The target is a DinB-like domain-containing protein from Bacteroidota.

Target sequence: MKNSNDSELEVWMRGPIPAVPDLLQGIAHALLQVNEDIQKLDDSKINKFLWEKPFGMASIAFHIQHIAGVADRMLTYSQGESLSEKQFEELRLEEILNDEIQVSYLKEKLSNSIHNFVEQLKKIDSNTLTQVRFLGRKKIPTTQIGLLFHAAEHAQRHYGQLLSTVKILQHGIA

Starting minibinder sequence: GYIELVEIAIEILENNEDEDLDMQFLVDMLEMVKKELEKNGNSEEARKLIEDFKIYFYSYMYDNPGPELEEKIRKLLEKLLQ

A model of the two together, with the target as the first chain:
């Protein structure tokens, strides 16, 4: 069998992440996979289309920022906390054109957010994972682990959309 | 007034049976608009926040089609951006 910790394998096939609770391993693996895949995208092929919205679809910049922002915000909600003013500002700006931003900056911000999320998972008491958490002003009930899972699910969904957007922009610009 | 229109938009989004994570963020953005309107009225910042919401909302609707929801919010946005 090939090395299970080989970087050529998908993250979930590389074995457990040290100190991350067993029940949270899949969440960490999924987020790390998204980050790794985005880091591999060729900057020279996407930077010039960073804010383009083909057919009204969300931009490349939105998807990268949104993945990072959702990880950050869902971590906050999983702790039973409200979003800070800074987090609301970052949310507001996710689809707002800023031609001073380069894709390399967005990749760095994403990597920092994902790795912080994983570091915070190491601090979670496994006994709290099924405790009720509430989402939004209607206080929709969910669990701590549900919020953490949705960060990973959401990241994977937006990564898929990002790839489609990249392909459309690369072919539709010609 | 504008605050009432924003509150209606929030209620429409919150009562949508197909809630997901991005819907909750849309509500959060409207809360930012409401707070700005309450503090400073229909300021330049309030108009920017409304435009930011509009951009995000239509990106959401592209990924999550819902013609009835979209039409309701579109009408409110028209009034808010007049």
């Amino acid at each position: 069998m090939k090395n299970s910790n080989d970087s050529e394998l998908e993250v979930w096939m590389r074995g457990p992440i040290p100190a991350v609770p067993d029940l949270l391993q899949g969440i960490a693996h999924a987020l790390l996979q998204v980050n790794e895949d985005i880091q591999k995208l060729d900057d020279s092929k996407i930077n010039k289309f960073l804010w383009e919205k083909p057919f009204g679809m969300a931009s490349i910049a939105f998807h990268i920022q949104h993945i990072a922002g959702v990880a950050d915000r869902m971590l906050t909600y999983s702790q039973g906390e409200s979003l800070s003013e800074k987090q609301f500002e970052e949310l507001r700006l996710e689809e707002i054109l800023n031609d001073e931003i380069q894709v390399s900056y967005l990749k760095e911000k994403l990597s920092n957010s994902i790795h912080n999320f994983v570091e915070q998972l190491k601090k979670i008491d496994s006994n709290t994972l099924t405790q009720v958490r509430f989402l939004g002003r209607k206080k929709i009930p969910t669990t701590q682990i549900g919020l953490l899972f949705h960060a990973a699910e959401h990241a994977q969904r937006h990564y898929g959309q990002l790839l489609s957007t990249v392909k459309i922009l690369q072919h539709g610009i010609a | 007034g504008y605050i009432e229109l924003v509150e209606i938009a929030i209620e429409i989004l919150e009562n949508n049976e197909d809630e997901d994570l991005d819907m909750q963020f849309l509500v959060d953005m409207l809360e930012m608009v409401k707070k700005e309107l309450e503090k400073n009225g229909n300021s330049e910042e309030a108009r920017k926040l409304i435009e930011d919401f509009k951009i995000y909302f239509y990106s959401y609707m592209y990924d999550n089609p819902g013609p009835e929801l979209e039409e309701k919010i579109r009408k409110l946005l028209e009034k808010l951006l007049q």

All structures and outcomes here are computed rather than measured, with each effect judged from a predicted interface.

Q: Binder Phe25, in helix 2, lies against the target's His66, Val70, Arg73 and Leu91. What is the impact of F25D on binding strength?

A: Predicted binding strength increases, and this variant becomes the current lead. Asp25 keeps the Leu91 contact and forms a salt bridge with Arg73. Pairing with that positive charge probably outweighs both the lost ring packing and the nearby negative charge of target Glu94.

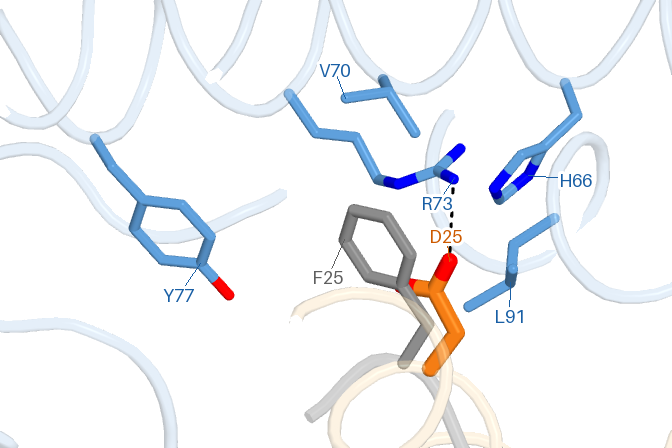
F25D, with the old side chain in gray, the new one in orange, and target His66, Val70, Arg73, Tyr77 and Leu91 in blue. Here and below, any dashes link polar atoms that lie close in one sampled model; the text follows the consensus of the predictions, so the two can differ.

Q: Binder Tyr58, in helix 3, only grazes target Gly56. Would Y58D compromise the binder's hold?

A: Unlikely; the hold is predicted to tighten, and the mutation is carried forward. Asp58 has no consistent partner on the target, while binder Ile55 gains contact with target Ile96. Helix 3 may settle differently, but the contacts at position 58 do not explain the gain.

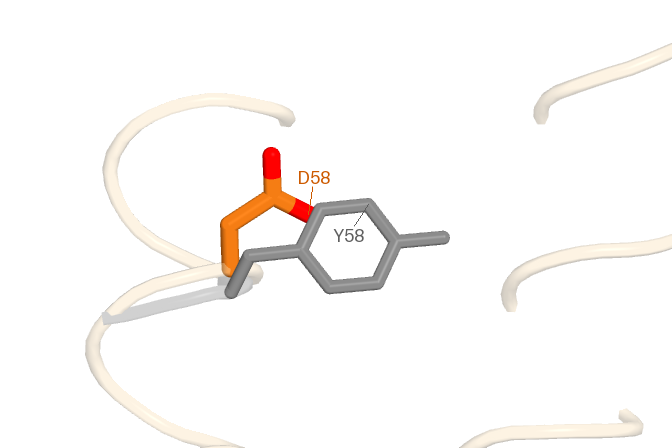
Y58D, with no target residue near enough to be drawn.

Q: Binder Glu14, in helix 1, rests against target Arg137 and Lys138 and forms a salt bridge with the arginine. Does E14W cost us anything in binding?

A: Yes, some predicted binding is lost, so Glu14 stays. The tryptophan touches target Leu135, Lys138 and Ile140, but the salt bridge is gone. Elsewhere, binder Tyr56 gains a hydrogen bond to target Glu94, and binder Leu21 parts from Leu135. The added nonpolar surface seems a poor trade for an acid beside this positively charged loop.

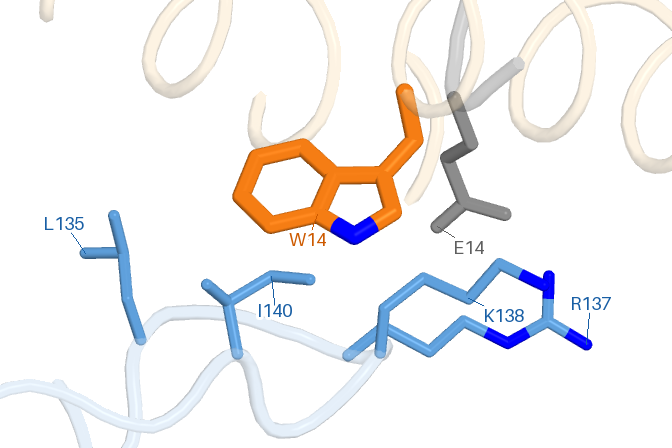
E14W beside target Leu135, Arg137, Lys138 and Ile140.

Q: Binder Asp25 pairs with target Arg73, touches Leu91 and sits near Glu94. Does D25M impair binding?

A: Yes, predicted binding is severely impaired, and the current lead stands. The variant cannot be placed reliably on the target, so its contacts are unknown. With both methionine and phenylalanine trailing aspartate, this site appears to value a charge partner for Arg73 above hydrophobic bulk.

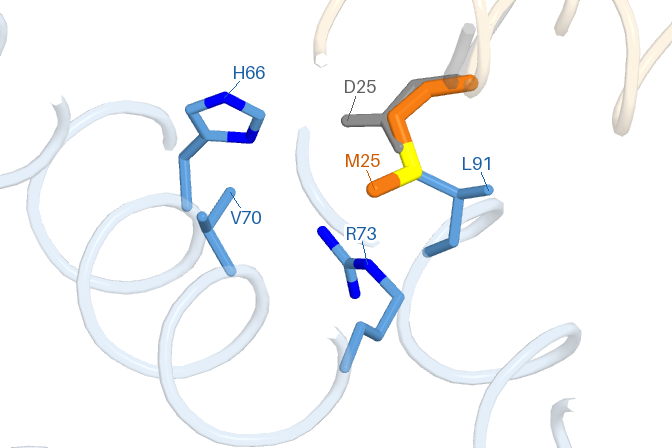
D25M with target His66, Val70, Arg73 and Leu91.

Q: Binder Ile55, in helix 3, leans on the target loop residues Glu95 and Ile96. How does I55Y affect binding strength?

A: Computed binding strength decreases, and Ile55 is kept. The tyrosine reaches target Lys53 and Glu95 but leaves Ile96, and binder Leu21 loses target Leu135. New contacts elsewhere, including salt bridges from binder Glu7 to target Arg137 and binder Asp20 to target Arg157, do not rescue it. A compact branched side chain may fit this loop better than a long ring.

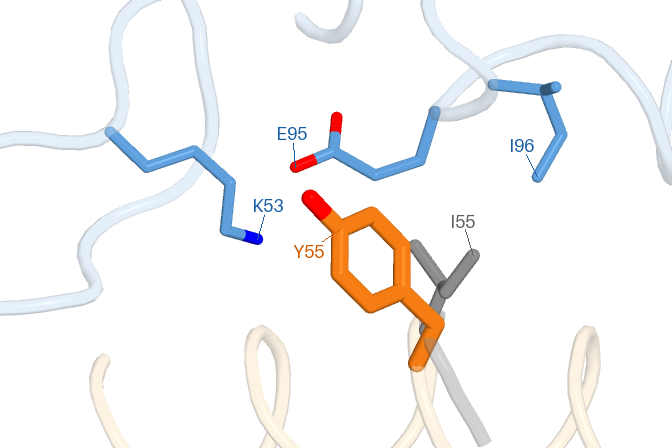
I55Y near target Lys53, Glu95 and Ile96.

Q: Binder Asp28, in the middle of helix 2, sits against target Phe88. Is D28P likely to loosen the binder's hold?

A: Yes, the predicted hold is far weaker, with no trustworthy bound arrangement, and the mutation is dropped. Proline lacks the backbone NH that a helix uses for hydrogen bonding, so it probably distorts a helix that carries much of the interface.

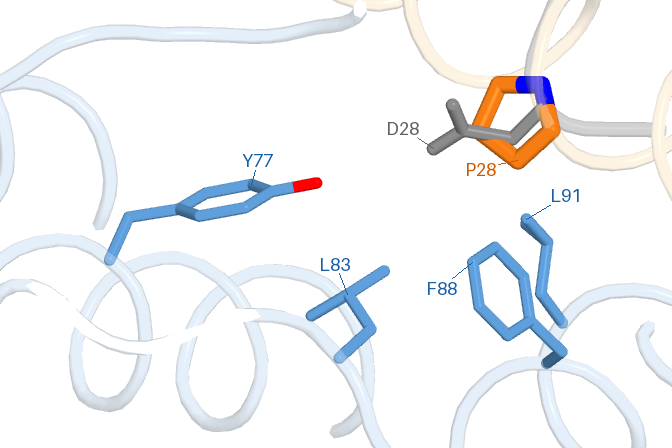
D28P with target Tyr77, Leu83, Phe88 and Leu91.

Q: Binder Asp52, in helix 3, touches target Arg92 and Ile96 and makes a salt bridge with Arg92. Is there a cost in binding for D52N?

A: Yes, the predicted loss is large, and Asp52 stays. No dependable placement of the binder emerges. Asparagine is nearly the same size as aspartate but neutral, which suggests that the negative charge facing Arg92 is what matters.

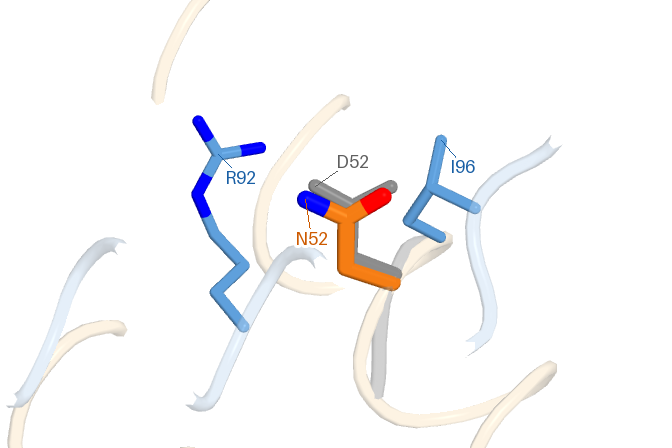
D52N, laid onto the earlier design's pose, with target Arg92 and Ile96.

Q: Binder Tyr56, in helix 3, is in contact with target Phe62 and Leu91. Does Y56R impair binding?

A: No, it greatly improves predicted binding and joins the current lead. Arg56 still lies against Phe62, and it adds a hydrogen bond to the Leu91 backbone and a salt bridge with target Glu94. Its long stem probably preserves packing while its charged tip satisfies polar groups, enough to offset the closeness of target Arg73.

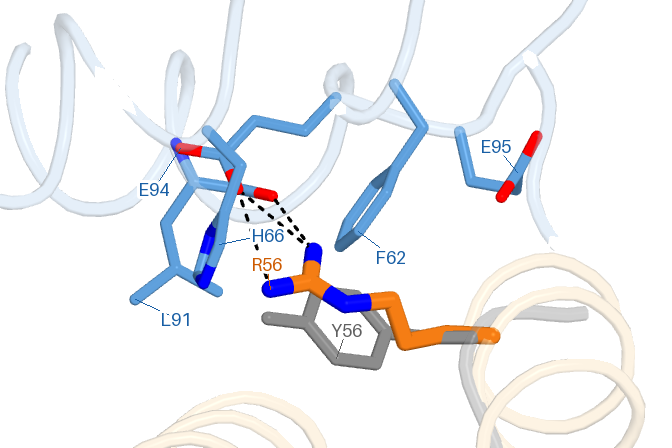
Y56R among target Phe62, His66, Leu91, Glu94 and Glu95.

Q: Binder Leu21, in helix 2, nestles among target Val70, Met74, Leu135 and His154. Binder Tyr62, in helix 3, covers the target loop at Phe55, Gly56 and Met57. What does L21S+Y62W do to binding strength?

A: Predicted strength is essentially unaffected, and neither mutation is adopted. Ser21 trades the leucine's contacts for packing and a hydrogen bond with target His150. Trp62 keeps the loop contacts and hydrogen-bonds to the backbone of target Phe55, while binder Ile55 loses target Ile96. Both mutations could be neutral, or a gain could cancel a loss; this step cannot tell us which.

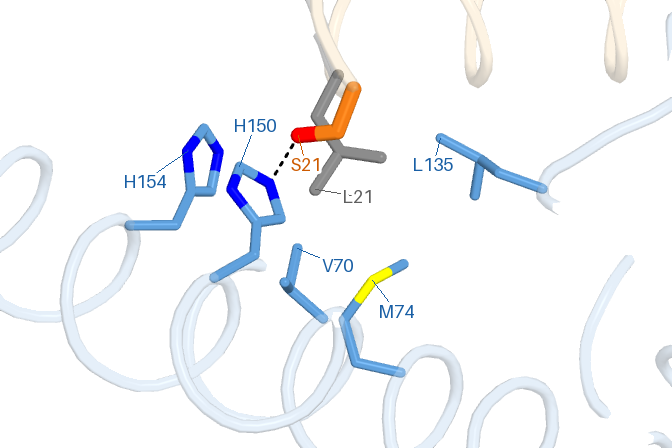
L21S with target Val70, Met74, Leu135, His150 and His154.

Q: Binder Leu49, in helix 3, rests on target Arg92. Would L49V compromise the hold on the target?

A: Unlikely; the modelled hold stays about the same, and the current lead keeps Leu49. Valine still reaches Arg92, so a shorter hydrophobic side chain seems sufficient.

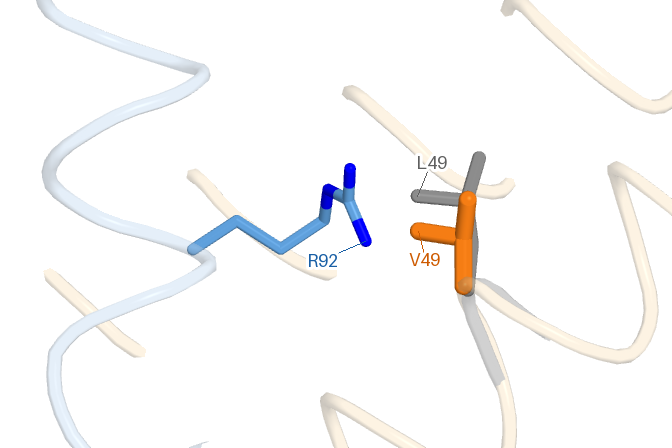
L49V next to target Arg92.

Q: Binder Met32, in helix 2, lies against target Phe88 and Arg92. Does M32Y cost us any binding?

A: Yes, binding is predicted to weaken, so Met32 is retained. Tyrosine keeps Phe88 but loses Arg92, although binder Met29 now also touches Phe88. Flexible methionine can probably follow this face of the target helix more closely than a rigid ring can.

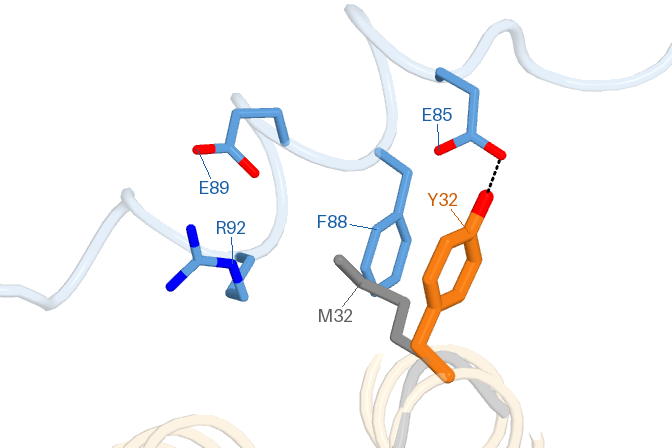
M32Y alongside target Glu85, Phe88, Glu89 and Arg92.

Q: Binder Asp22, early in helix 2, hydrogen-bonds to target His66, His154 and His158. Is binding impaired by D22P?

A: Yes, computed binding falls sharply, and the mutation is set aside. Pro22 merely touches His154, and binder Lys34 ends up near the like-charged target Arg137. Proline's side chain cannot hydrogen-bond to the histidine cluster, which is the likeliest cause, though backbone strain may contribute.

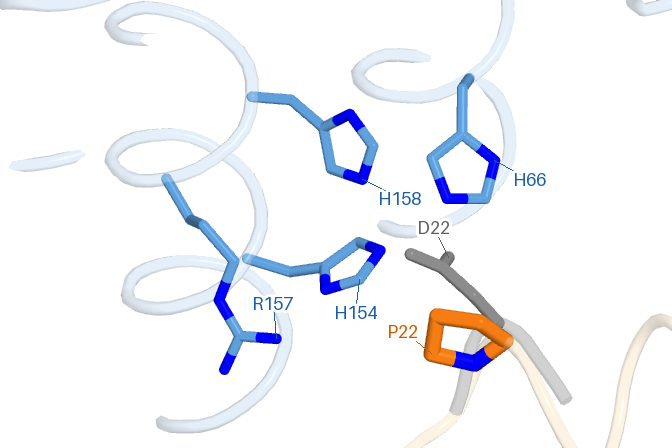
D22P facing target His66, His154, Arg157 and His158.

Q: Binder Arg56 engages target Phe62, Glu94 and the Leu91 backbone, while binder Tyr62 lies on target Phe55, Gly56 and Met57. What is the impact of R56W+Y62F on binding strength?

A: Predicted strength decreases greatly, and the current lead is unchanged. Trp56 spreads over target Phe62, His66, Leu91, Glu94 and Glu95 and hydrogen-bonds to the backbone of target Arg92, but forms no salt bridge. The binder's new Phe62 keeps the tyrosine's contacts. Losing the charge pair with Glu94 is thus the more plausible cause, although neither mutation is tested alone.

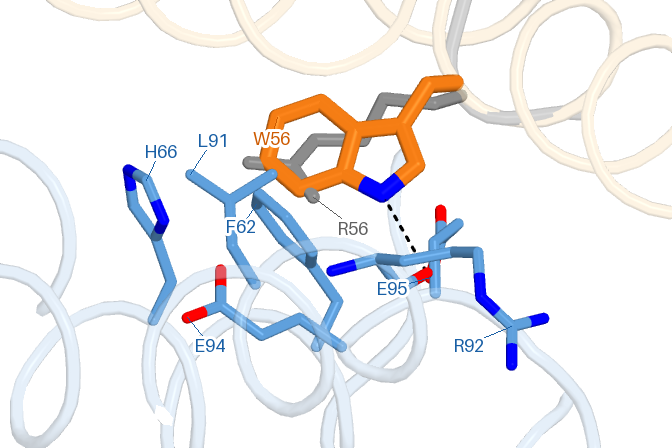
R56W among target Phe62, His66, Leu91, Arg92, Glu94 and Glu95.

Q: Binder Tyr62 contacts target Phe55, Gly56 and Met57, and its helix 3 neighbor Asp63 just brushes target Met57 and Ala58. Would Y62R+D63S weaken the binder's hold?

A: Unlikely; the hold is expected to tighten, and both mutations enter the current lead. Arg62 stays on Gly56 and Met57 but leaves Phe55, and Ser63 only skims Met57. These contacts do not account for the improvement, and the credit belongs to the pair.

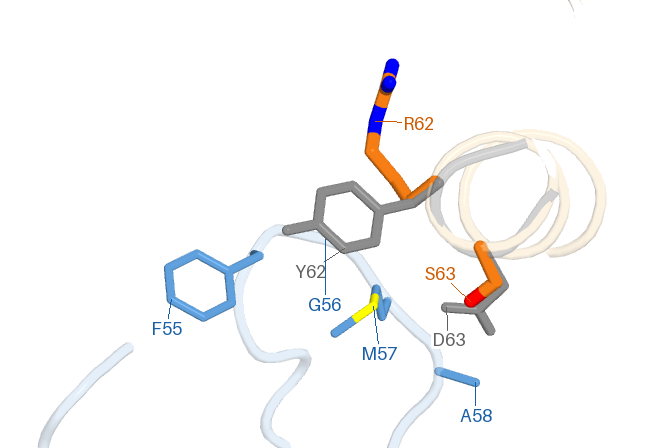
Y62R+D63S beside target Phe55, Gly56, Met57 and Ala58.

Q: Binder Ser59, in helix 3, hydrogen-bonds to target Lys53 and touches target Ala58. Do we give up any binding with S59V?

A: No, predicted binding holds about level, and Ser59 stays. Valine loses the hydrogen bond but sits against target Ala58 and Glu95. Either that bond contributes little or the added packing makes up for it.

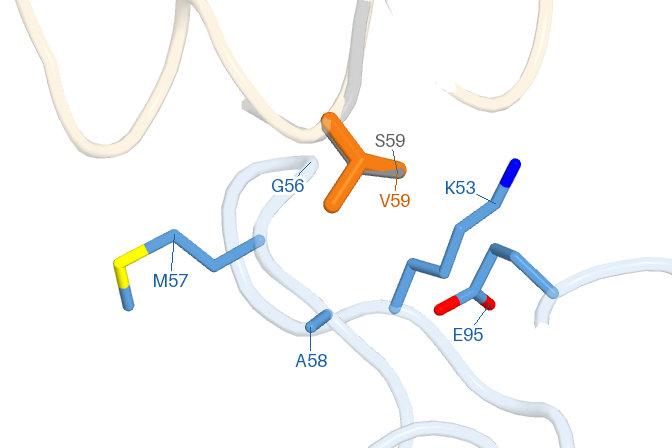
S59V with target Lys53, Gly56, Met57, Ala58 and Glu95.

Q: Starting again from binder Ser59, with its contacts to target Lys53 and Ala58, does S59P impair binding?

A: No, modelled binding is left roughly intact, and the current lead remains as it is. Proline fits against target Met57, Ala58 and Glu95. As with valine, the bond to Lys53 looks dispensable, and this part of helix 3 apparently tolerates even a residue that often disrupts helices.

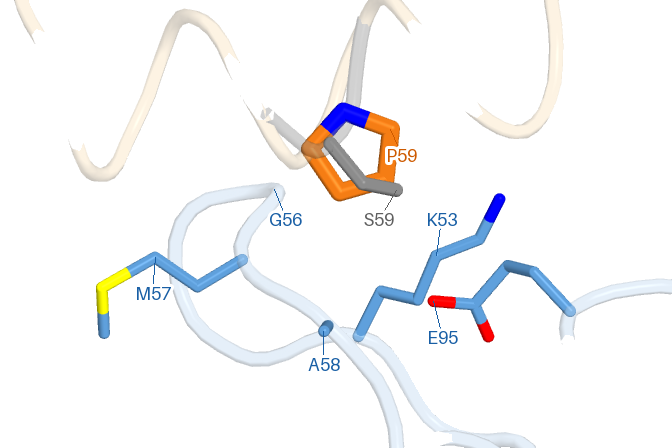
S59P with target Lys53, Gly56, Met57, Ala58 and Glu95.

Q: Binder Asp22 hydrogen-bonds to target His66, His154 and His158, and binder Ile55 touches target Ile96. How does binding strength respond to D22N+I55F?

A: It is predicted to decrease, and neither mutation is kept. Asn22 bonds to His66 and His158 but not His154, while the binder's Phe55 leaves Ile96 for target Lys53 and Glu95. Binder Glu14 and Asp28 gain packing with target Arg137 and Leu91, respectively, and binder Leu21 and Ser59 lose it with target Val70 and Ala58. Either mutation could be responsible, since one thins the histidine network and the other resembles I55Y.

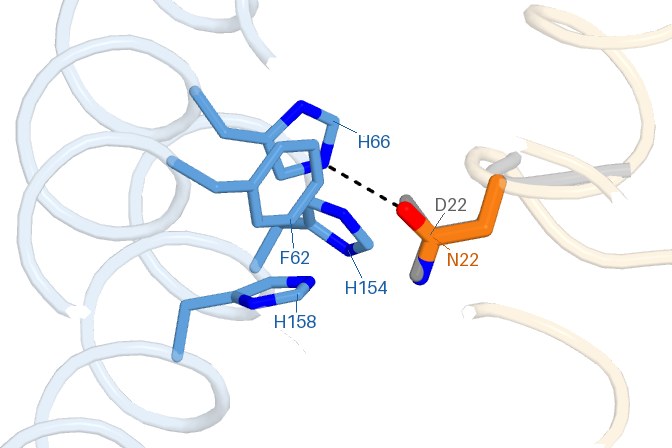
D22N near target Phe62, His66, His154 and His158.

Q: Binder Lys48, in helix 3, places its positive charge close to target Arg92. Would K48Q compromise the hold?

A: Unlikely; the predicted hold is much the same, and the mutation is not taken up. Gln48 removes the like-charge pairing and makes no lasting contact with the target. The repulsion was probably minor, perhaps because lysine can bend toward solvent.

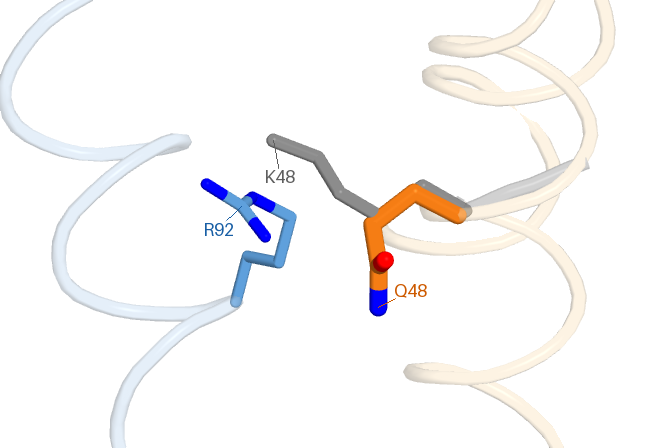
K48Q next to target Arg92.

The best design overall carries F25D+Y56R+Y58D+Y62R+D63S and is predicted to bind far better than the start, with a confidently modelled interface.

Final sequence: GYIELVEIAIEILENNEDEDLDMQDLVDMLEMVKKELEKNGNSEEARKLIEDFKIRFDSYMRSNPGPELEEKIRKLLEKLLQ

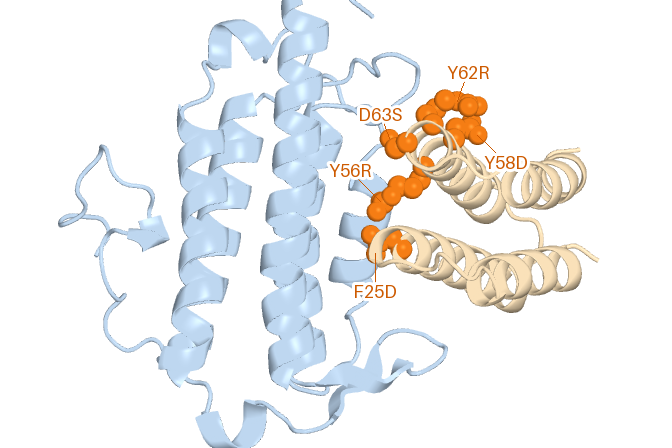
The whole final complex, with the target in pale blue, the binder in pale orange, and side chains that differ from the start as orange spheres.

Against this target, the predictions favor well-placed charges and hydrogen bonds, mostly on binder helices 2 and 3. Binder Asp22 faces the target's His66, His154 and His158. The binder's acids at positions 14, 25 and 52 pair with target Arg137, Arg73 and Arg92, respectively, and binder Arg56 reaches target Glu94 and the Leu91 backbone. Around these, the predictions prefer nonaromatic packing, with binder Met32 against target Phe88 and Arg92 and binder Ile55 against target Ile96. They also favor binder Asp58, and Arg62 together with Ser63, for reasons the contacts leave open.

Binder positions 48, 49 and 59 tolerate the substitutions tried. The changes to avoid, on these predictions, are removing the acids at binder positions 14, 22, 25 or 52, putting proline at 22 or 28, and placing aromatic rings at 14, 25, 32, 55 or 56, even where a ring would touch more of the target.